User: What surface of Cas2, the CRISPR-associated endonuclease from Gammaproteobacteria, does this antibody Fv cover?

Target: MDKPLWLISYDVSHPKRLRRIYQYCSQNGWPLQKSVFVFALNKAEKAQACQELIDLLDSDEDKLLCIPFNPTAGSFHLMPPTDLVIAHDDPRLARFVQ

Starting Fv: VH: EVQLQESGPSLVKPSQTLSLTCSVTGDSITRGFWSWIRKFPGNKLEYMGYITYEGDTAYHPSLKSRISITRDTSKNQHYLQLSSVTTEDTATYYCANLPLGYWGEGTLVTVSA VL: DIVLTQSPATLSVTPGDSVSLSCRASQSVTFLLHWYQQKSHESPRLLIKYGDERESGIPSRFSGSGSGTDFTLSINSVETEDFGMYFCQQSRLSSRTFGGGTKLEIK

This is the structural model for those sequences.
């Protein structure tokens, strides 16, 4: 359906917690790059996902970011070093747009 | 210590609306997710839905035309309404916060003419 | 919906026996599987979360294992207080469901 996109990124040091947060994100979202995922979530689902991610993490050691994902003109993603620019009409973004 | 307590009628007639209250003490309902679960005769559990800390709801698809979960943060309570009940809605109803392992004591609701 | 199938439906044992309870998911839930105990006239109690993490205050005779679709709750040396119902529950983001339960009863 028409669910907003969310960019979720984590920084997790402990091997077991890292494996589990990766499994969670891989099952429920799309990898954009290492430790960075895109989720399609309505408001209730977003709150749920963030709470589950927080429960999987250690609040003293780990970091979590969740922000709206709205790529526009001027958005940029450097994939292999030779893929320097991603514009709003880049075909690589089509798989993230509803 | 966090405690959850369900309250409401124990007998409801078919076609009526079932209304239950969950009273929470020891923690704020503005944190976490607050759920309703029911246990049918025969020990089958059904997750009915939840309300988030921001007040947004999500419901089991089979119930979404009949269910409403709301809250009153000033009373630290959340509520279940289930409309157009039938005898198949007879169950023990629990409020819960599953991630934190909190469950109410449960209340048996019988739907009978 | 993800269907969780618990087996056996009933398990009759003598105190001191060690037992294993099975939960099979119709599709992968990775590690997002939790175990609850419900004794007669009591509310469910969380035992194991995330497949293998014992909840605080739960005796060490309880342990969980498995991932993906096949999960096991193990009870080493069953005590009389352990008799009752055991449920698995999955918390995959898109849905939440319970298994049908296993009754642990005295032989």
């Amino acid at each position: 359906m028409d669910k907003p996109l969310w960019l979720i990124s984590y920084d997790v040091s402990h091997p077991k917690r890292l494996r589990r947060i990766y499994q969670y994100c891989s099952q429920n979202g799309w990898p954009l790059q290492k430790s960075v995922f895109v989720f399609a979530l309505n408001k209730a689902e977003k709150a749920q996902a963030c709470q589950e991610l927080i429960d999987l993490l250690d609040s003293d050691e780990d970091k979590l970011l969740c922000i709206p994902f709205n790529p526009t003109a001027g958005s940029f993603h450097l994939m292999p070093p030779t893929d320097l620019v991603i514009a709003h009409d880049d075909p690589r973004l089509a798989r993230f747009v509803q | 210590e966090v405690q959850l307590q369900e309250s409401g009628p124990s007998l409801v007639k078919p076609s009526q609306t079932l209304s239950l209250t969950c009273s929470v003490t020891g923690d704020s309902i503005t944190r976490g997710f607050w759920s309703w679960i029911r246990k049918f005769p025969g020990n089958k559990l059904e997750y009915m839905g939840y309300i988030t800390y921001e007040g947004d709801t999500a419901y089991h698809p089979s119930l979404k035309s009949r269910i409403s979960i709301t809250r009153d943060t000033s009373k630290n309570q959340h509520y279940l309404q289930l409309s157009s009940v039938t005898t198949e809605d007879t169950a023990t109803y629990y409020c819960a916060n599953l991630p934190l392992g909190y469950w109410g004591e449960g209340t048996l609701v019988t739907v009978s003419a | 919906d993800i269907v969780l199938t618990q087996s056996p439906a009933t398990l009759s044992v003598t105190p001191g026996d060690s037992v294993s309870l099975s939960c099979r998911a119709s599709q992968s839930v990775t590690f997002l599987l939790h175990w609850y105990q419900q004794k007669s006239h009591e509310s469910p109690r969380l035992l194991i979360k995330y497949g293998d993490e014992r909840e605080s205050g739960i005796p060490s005779r309880f342990s969980g294992s498995g991932s993906g679709t096949d999960f096991t709750l193990s009870i080493n040396s069953v005590e009389t207080e352990d008799f009752g119902m055991y449920f698995c529950q999955q918390s995959r983001l898109s849905s939440r469901t319970f298994g049908g339960g296993t009754k642990l009863e005295i032989k």

Expert: It covers a mostly helical patch, drawn from target residues K16 to N28 and L41 to L56. Every structure and effect described here is computed, not measured. Binder residues carry VH or VL and are numbered sequentially along each chain; unlabelled residues belong to Cas2. Each design is compared with its parent, the best so far.

User: What does VH Y50→R/D56→E do?

Expert: VH Y50 lies against A44 and hydrogen-bonds to Q48, while VH D56 touches K43 and A44. The predicted effect is strongly negative. No reliable pose emerges, and neither substitution can be singled out.

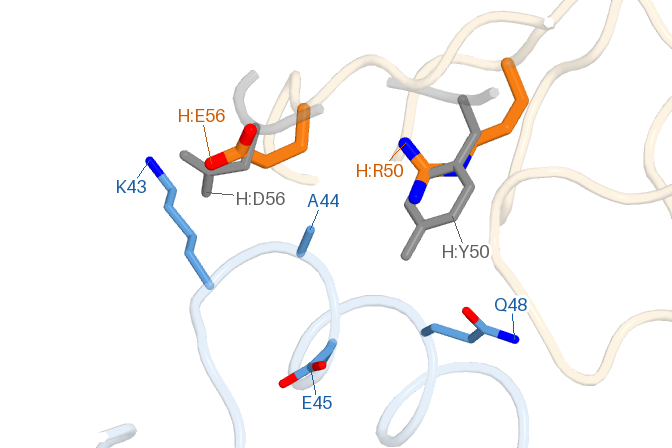
VH Y50→R/D56→E near target K43, A44 and Q48, with old side chains gray, new ones orange and target residues blue. Dashes in these pictures mark polar contacts in a single prediction; some don't hold up in repeat predictions, and the text doesn't count them.

User: And VH P99→Y?

Expert: This CDR-H3 proline has no consistent contact with Cas2. Replacing it has a large negative predicted effect, which contacts cannot explain because the complex is uncertain.

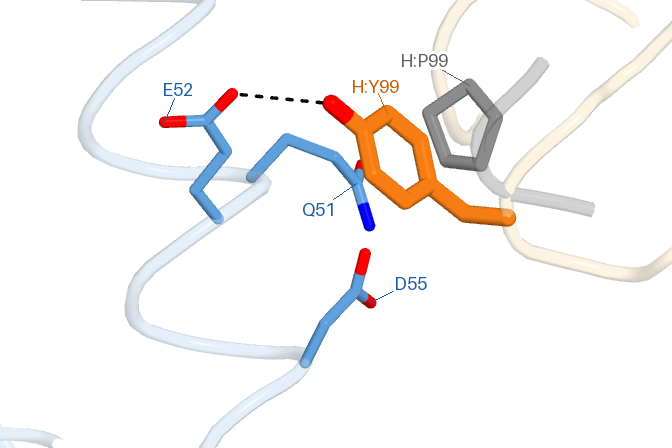
VH P99→Y near target Q51, E52 and D55.

User: What about VL F31→I/E53→I?

Expert: VL F31 rests on R20, Q23 and L56, and VL E53 forms a salt bridge with R20. The predicted effect is negative. The new contacts are unclear, though losing a charge partner for R20 may contribute.

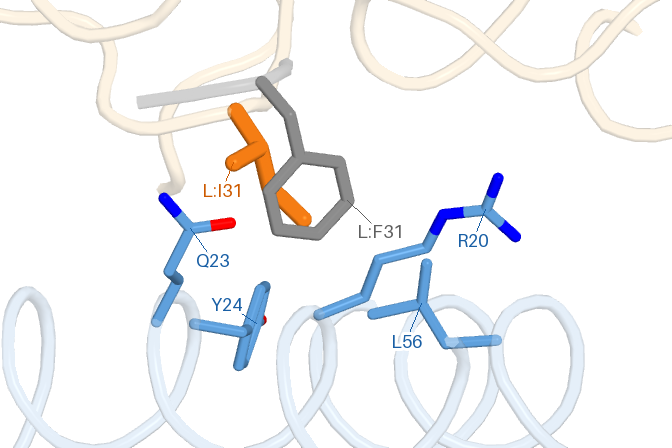
VL F31→I near target R20, Q23 and L56.

User: How does VL S91→L/L93→F fare?

Expert: In CDR-L3, VL S91 grazes E52, and VL L93 nestles among N28, L41, Q48 and A49. The prediction is strongly negative. There is no dependable pose, but two larger side chains might crowd this spot.

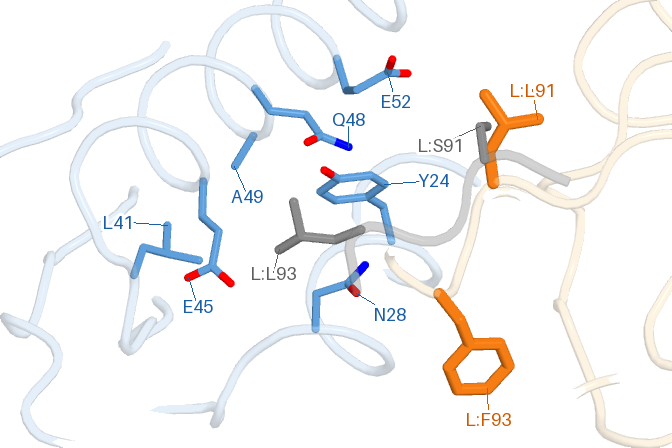
VL S91→L/L93→F, overlaid on the parent's pose, near target N28, Q48 and E52.

User: And VH Y53→S/VL Y50→F?

Expert: VH Y53 covers A47; VL Y50 touches L56 and makes a backbone hydrogen bond to R20. The predicted effect is sharply negative, leaving the placement unresolved. Losing either the VH ring or the VL hydroxyl could matter.

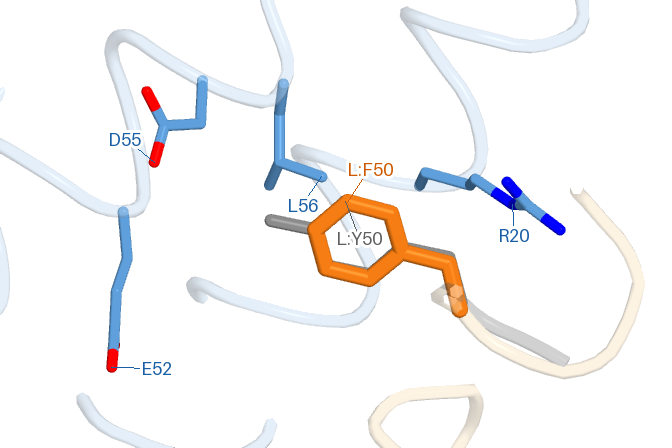
VL Y50→F near target R20, D55 and L56.

User: What about VH F33→I/VH P99→Y/VL F31→M?

Expert: VH F33 contacts A47, Q48 and Q51, VH P99 has no regular partner, and VL F31 meets R20, Q23 and L56. The predicted effect is positive, and this design becomes the parent.

VH I33 keeps A47 and Q48, VL M31 keeps R20 and L56, and VH Y99 lies against Q51 and hydrogen-bonds to E52. VL S91 gains hydrogen bonds to Q48 and E52, and VL S94 to E45, while VL R96 loses its salt bridge to E52. Since the tyrosine alone is unfavorable, it may need room left by a smaller VH residue 33, but that is an inference.

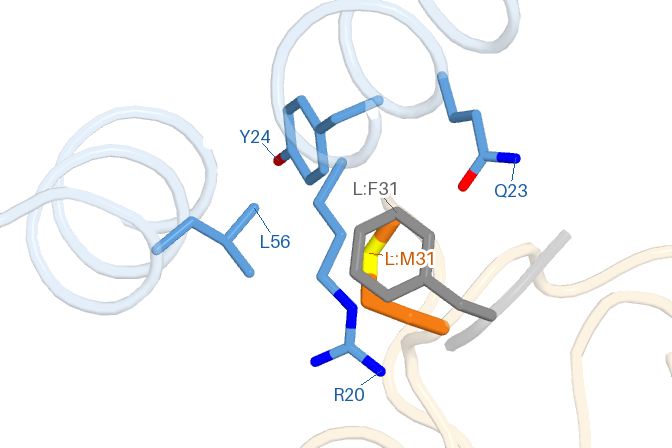
VL F31→M near target R20, Q23 and L56.

User: And VH D56→L/VL T30→V/VL D52→N?

Expert: VH D56 touches K43 and A44, VL T30 touches Q23 and Q27, and VL D52 pairs with K16 and R20. The predicted effect is heavily negative. No trustworthy pose results, though removing acidic groups beside basic target residues is a plausible cost.

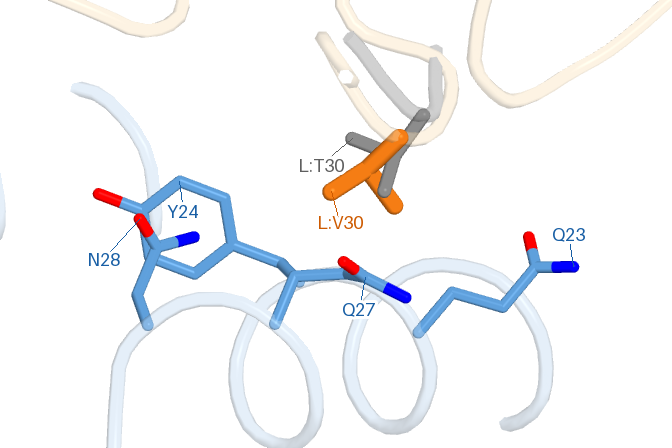
VL T30→V near target Q23 and Q27.

User: What does VH I33→V/VL V29→L do?

Expert: VH I33 sits on A47 and Q48, while VL V29 only brushes Q27. The prediction comes out strongly negative, with a structure too uncertain to reveal why.

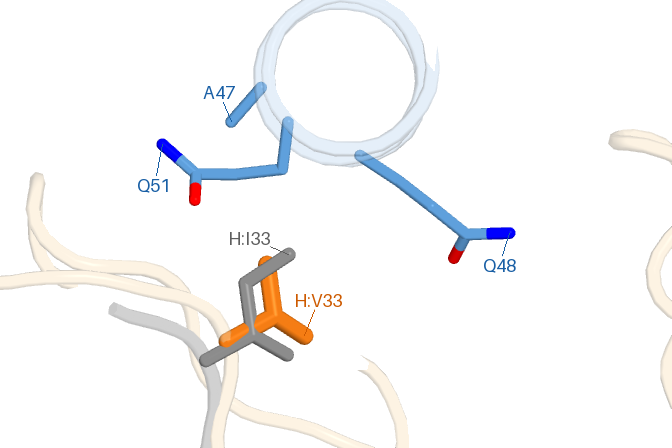
VH I33→V near target A47, Q48 and Q51.

User: And VL L93→I?

Expert: The leucine contacts N28, Q48 and A49. Its isomer has a large negative predicted effect. Isoleucine keeps N28 but trades Q48 and A49 for L41 and E45, and the salt bridge from VL D52 to K16 disappears. Branching nearer the backbone probably fits this site poorly.

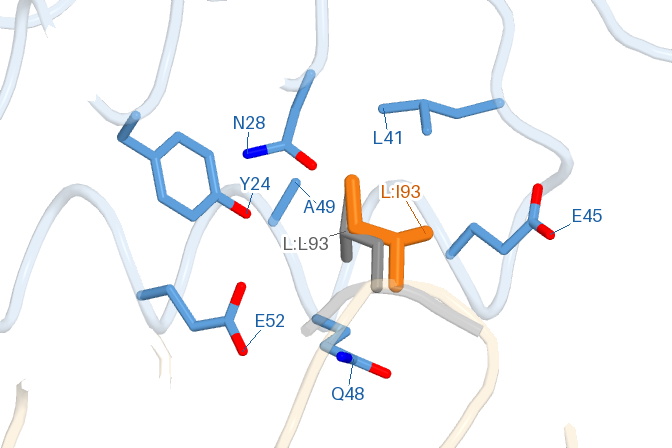
VL L93→I near target N28, L41, E45 and Q48.

User: What about VL L93→Y?

Expert: This replaces the same leucine on N28, Q48 and A49, and the predicted effect is again strongly negative. The tyrosine's contacts are uncertain; its ring may be too bulky.

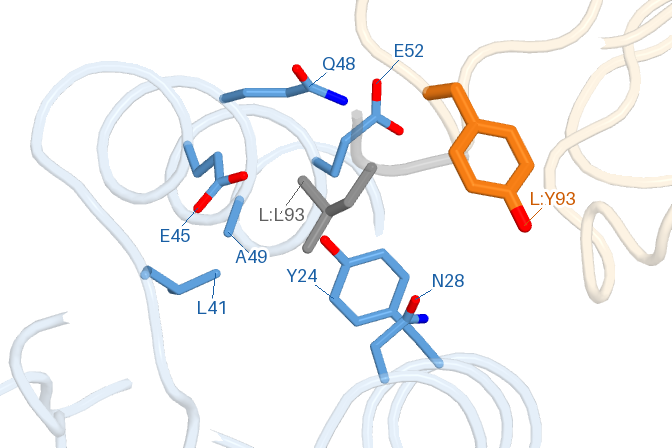
VL L93→Y near target N28, Q48 and A49.

User: How does VL T30→S fare?

Expert: This CDR-L1 threonine leans on Q23 and Q27. The predicted effect is negative by a wide margin. Serine retains only Q27, and the hydrogen bonds from VL S91 and S94 vanish, although VL R96 regains E52. Threonine's methyl group may help seat VL.

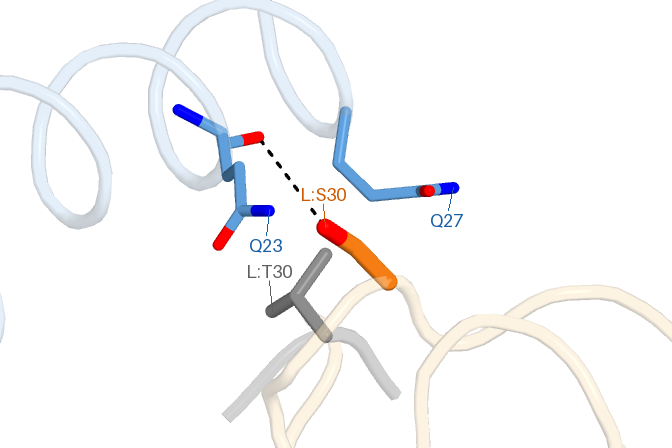
VL T30→S near target Q23 and Q27.

User: And VH G32→S/VL R96→K?

Expert: VH G32 scarcely reaches Q51, and VL R96 skims Q48. The prediction is positive, making this the new parent. VL K96 hydrogen-bonds to Q48, VH S32 has no lasting contact, and VH I33 leaves Q48. The new bond may help, but the substitutions are not tested separately.

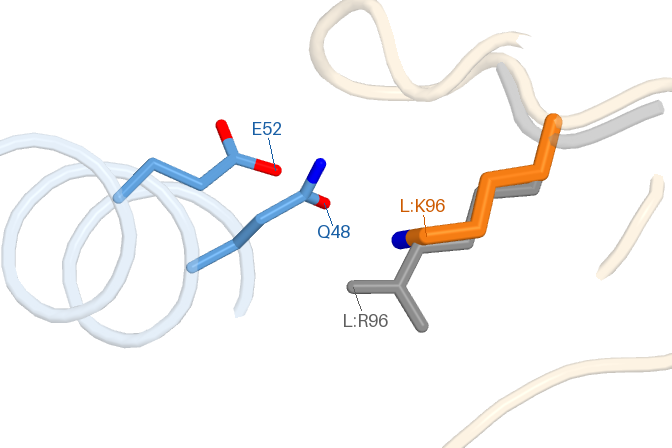
VL R96→K near target Q48 and E52.

User: What about VL K96→I?

Expert: That lysine hydrogen-bonds to Q48. Replacing it has a positive predicted effect, so isoleucine is carried forward. VL I96 hardly contacts Q48, which now hydrogen-bonds to VH Y99. A compact, uncharged neighbor may let the tyrosine take over that role.

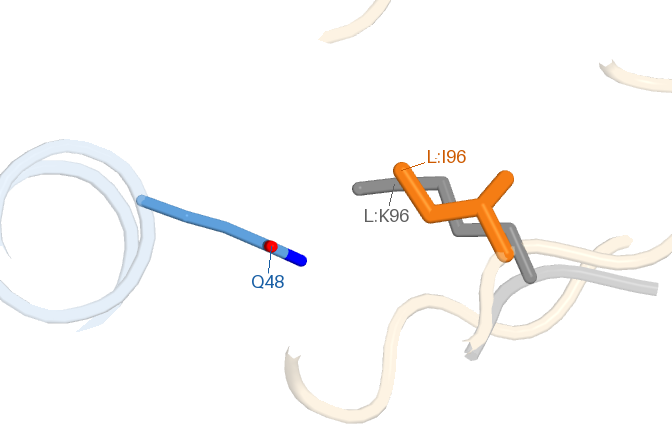
VL K96→I near target Q48.

User: And VH Y50→A/VH Y53→W/VL T30→P?

Expert: VH Y50 hydrogen-bonds to Q48 and the A44 backbone, VH Y53 covers A47, and VL T30 touches Q27. The predicted effect is strongly negative. VH W53 and VL P30 keep those partners, but VH A50 loses contact, and VH Y99 loses both hydrogen bonds. Disrupted bonding around Q48 is a likely cause.

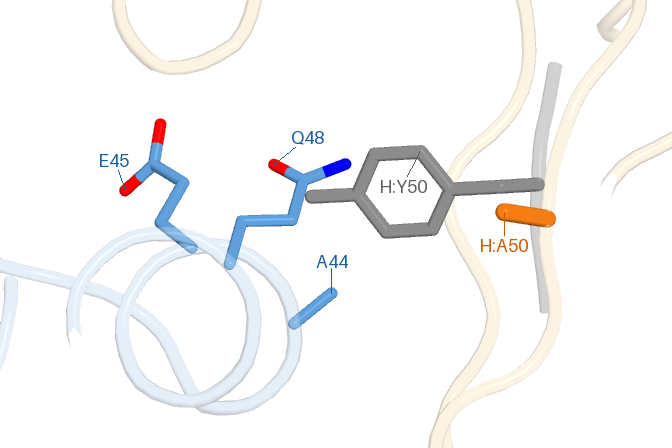
VH Y50→A near target A44 and Q48.

User: What does VH Y99→N/VL D52→T/VL L93→Y do?

Expert: VH Y99 engages Q48, Q51 and E52, VL D52 pairs with K16 and R20, and VL L93 meets N28, Q48 and A49. A large negative effect is predicted, without a credible pose. VL L93→Y is already unfavorable alone in an earlier parent and may contribute here.

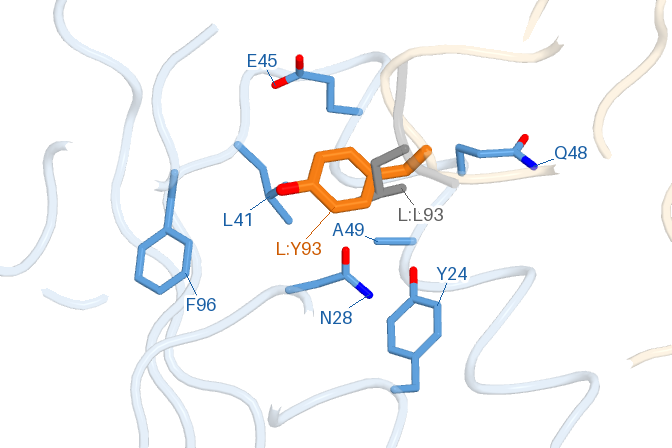
VL L93→Y near target N28, Q48 and A49.

User: And VH Y99→S/VL T30→S/VL E53→I?

Expert: VH Y99 hydrogen-bonds to Q48 and E52, VL T30 touches Q27, and VL E53 pairs with R20. The prediction is sharply negative. VH S99 hydrogen-bonds to Q51 and D55, VL S30 does so to Q27, and VL I53 rests against R20. These gains apparently cannot offset lost hydrogen bonds to Q48 and E52 and lost salt bridges to R20 and K16.

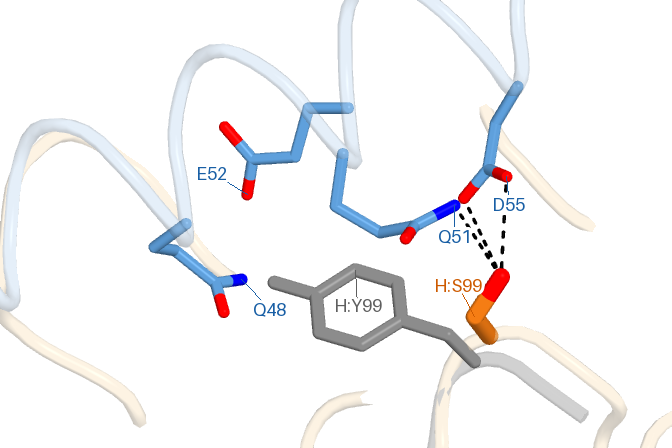
VH Y99→S near target Q48, Q51, E52 and D55.

User: Which design is best overall?

Expert: The one carrying VH G32→S/F33→I/P99→Y and VL F31→M/R96→I, whose predicted effect relative to the start is strongly positive.

Its sequences: VH: EVQLQESGPSLVKPSQTLSLTCSVTGDSITRSIWSWIRKFPGNKLEYMGYITYEGDTAYHPSLKSRISITRDTSKNQHYLQLSSVTTEDTATYYCANLYLGYWGEGTLVTVSA VL: DIVLTQSPATLSVTPGDSVSLSCRASQSVTMLLHWYQQKSHESPRLLIKYGDERESGIPSRFSGSGSGTDFTLSINSVETEDFGMYFCQQSRLSSITFGGGTKLEIK

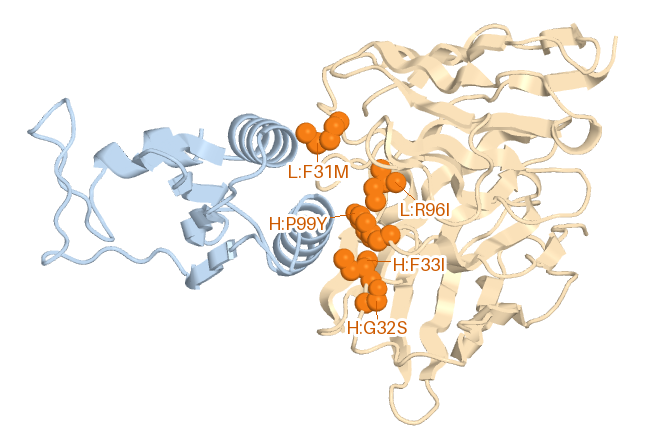
The final complex, with Cas2 pale blue, the binder pale orange and side chains changed from the start as orange spheres.

User: What does this target want from a binder?

Expert: The predictions favor hydrogen bonds around Q48 and E52, supplied by VH Y50, VH Y99 and VL S91. VH Y99 is favored alongside VH I33 and VL M31, but not alone. At VL 96, isoleucine is preferred to lysine. Acidic VL D52 and E53 complement the basic K16 and R20, leucine at VL 93 fits against N28, Q48 and A49, and threonine at VL 30 sits beside Q27.

They disfavor isoleucine or tyrosine at VL 93 and serine at VL 30. Shrinking the interface tyrosines or neutralizing the acidic pair also looks costly, though that evidence comes only from combined substitutions.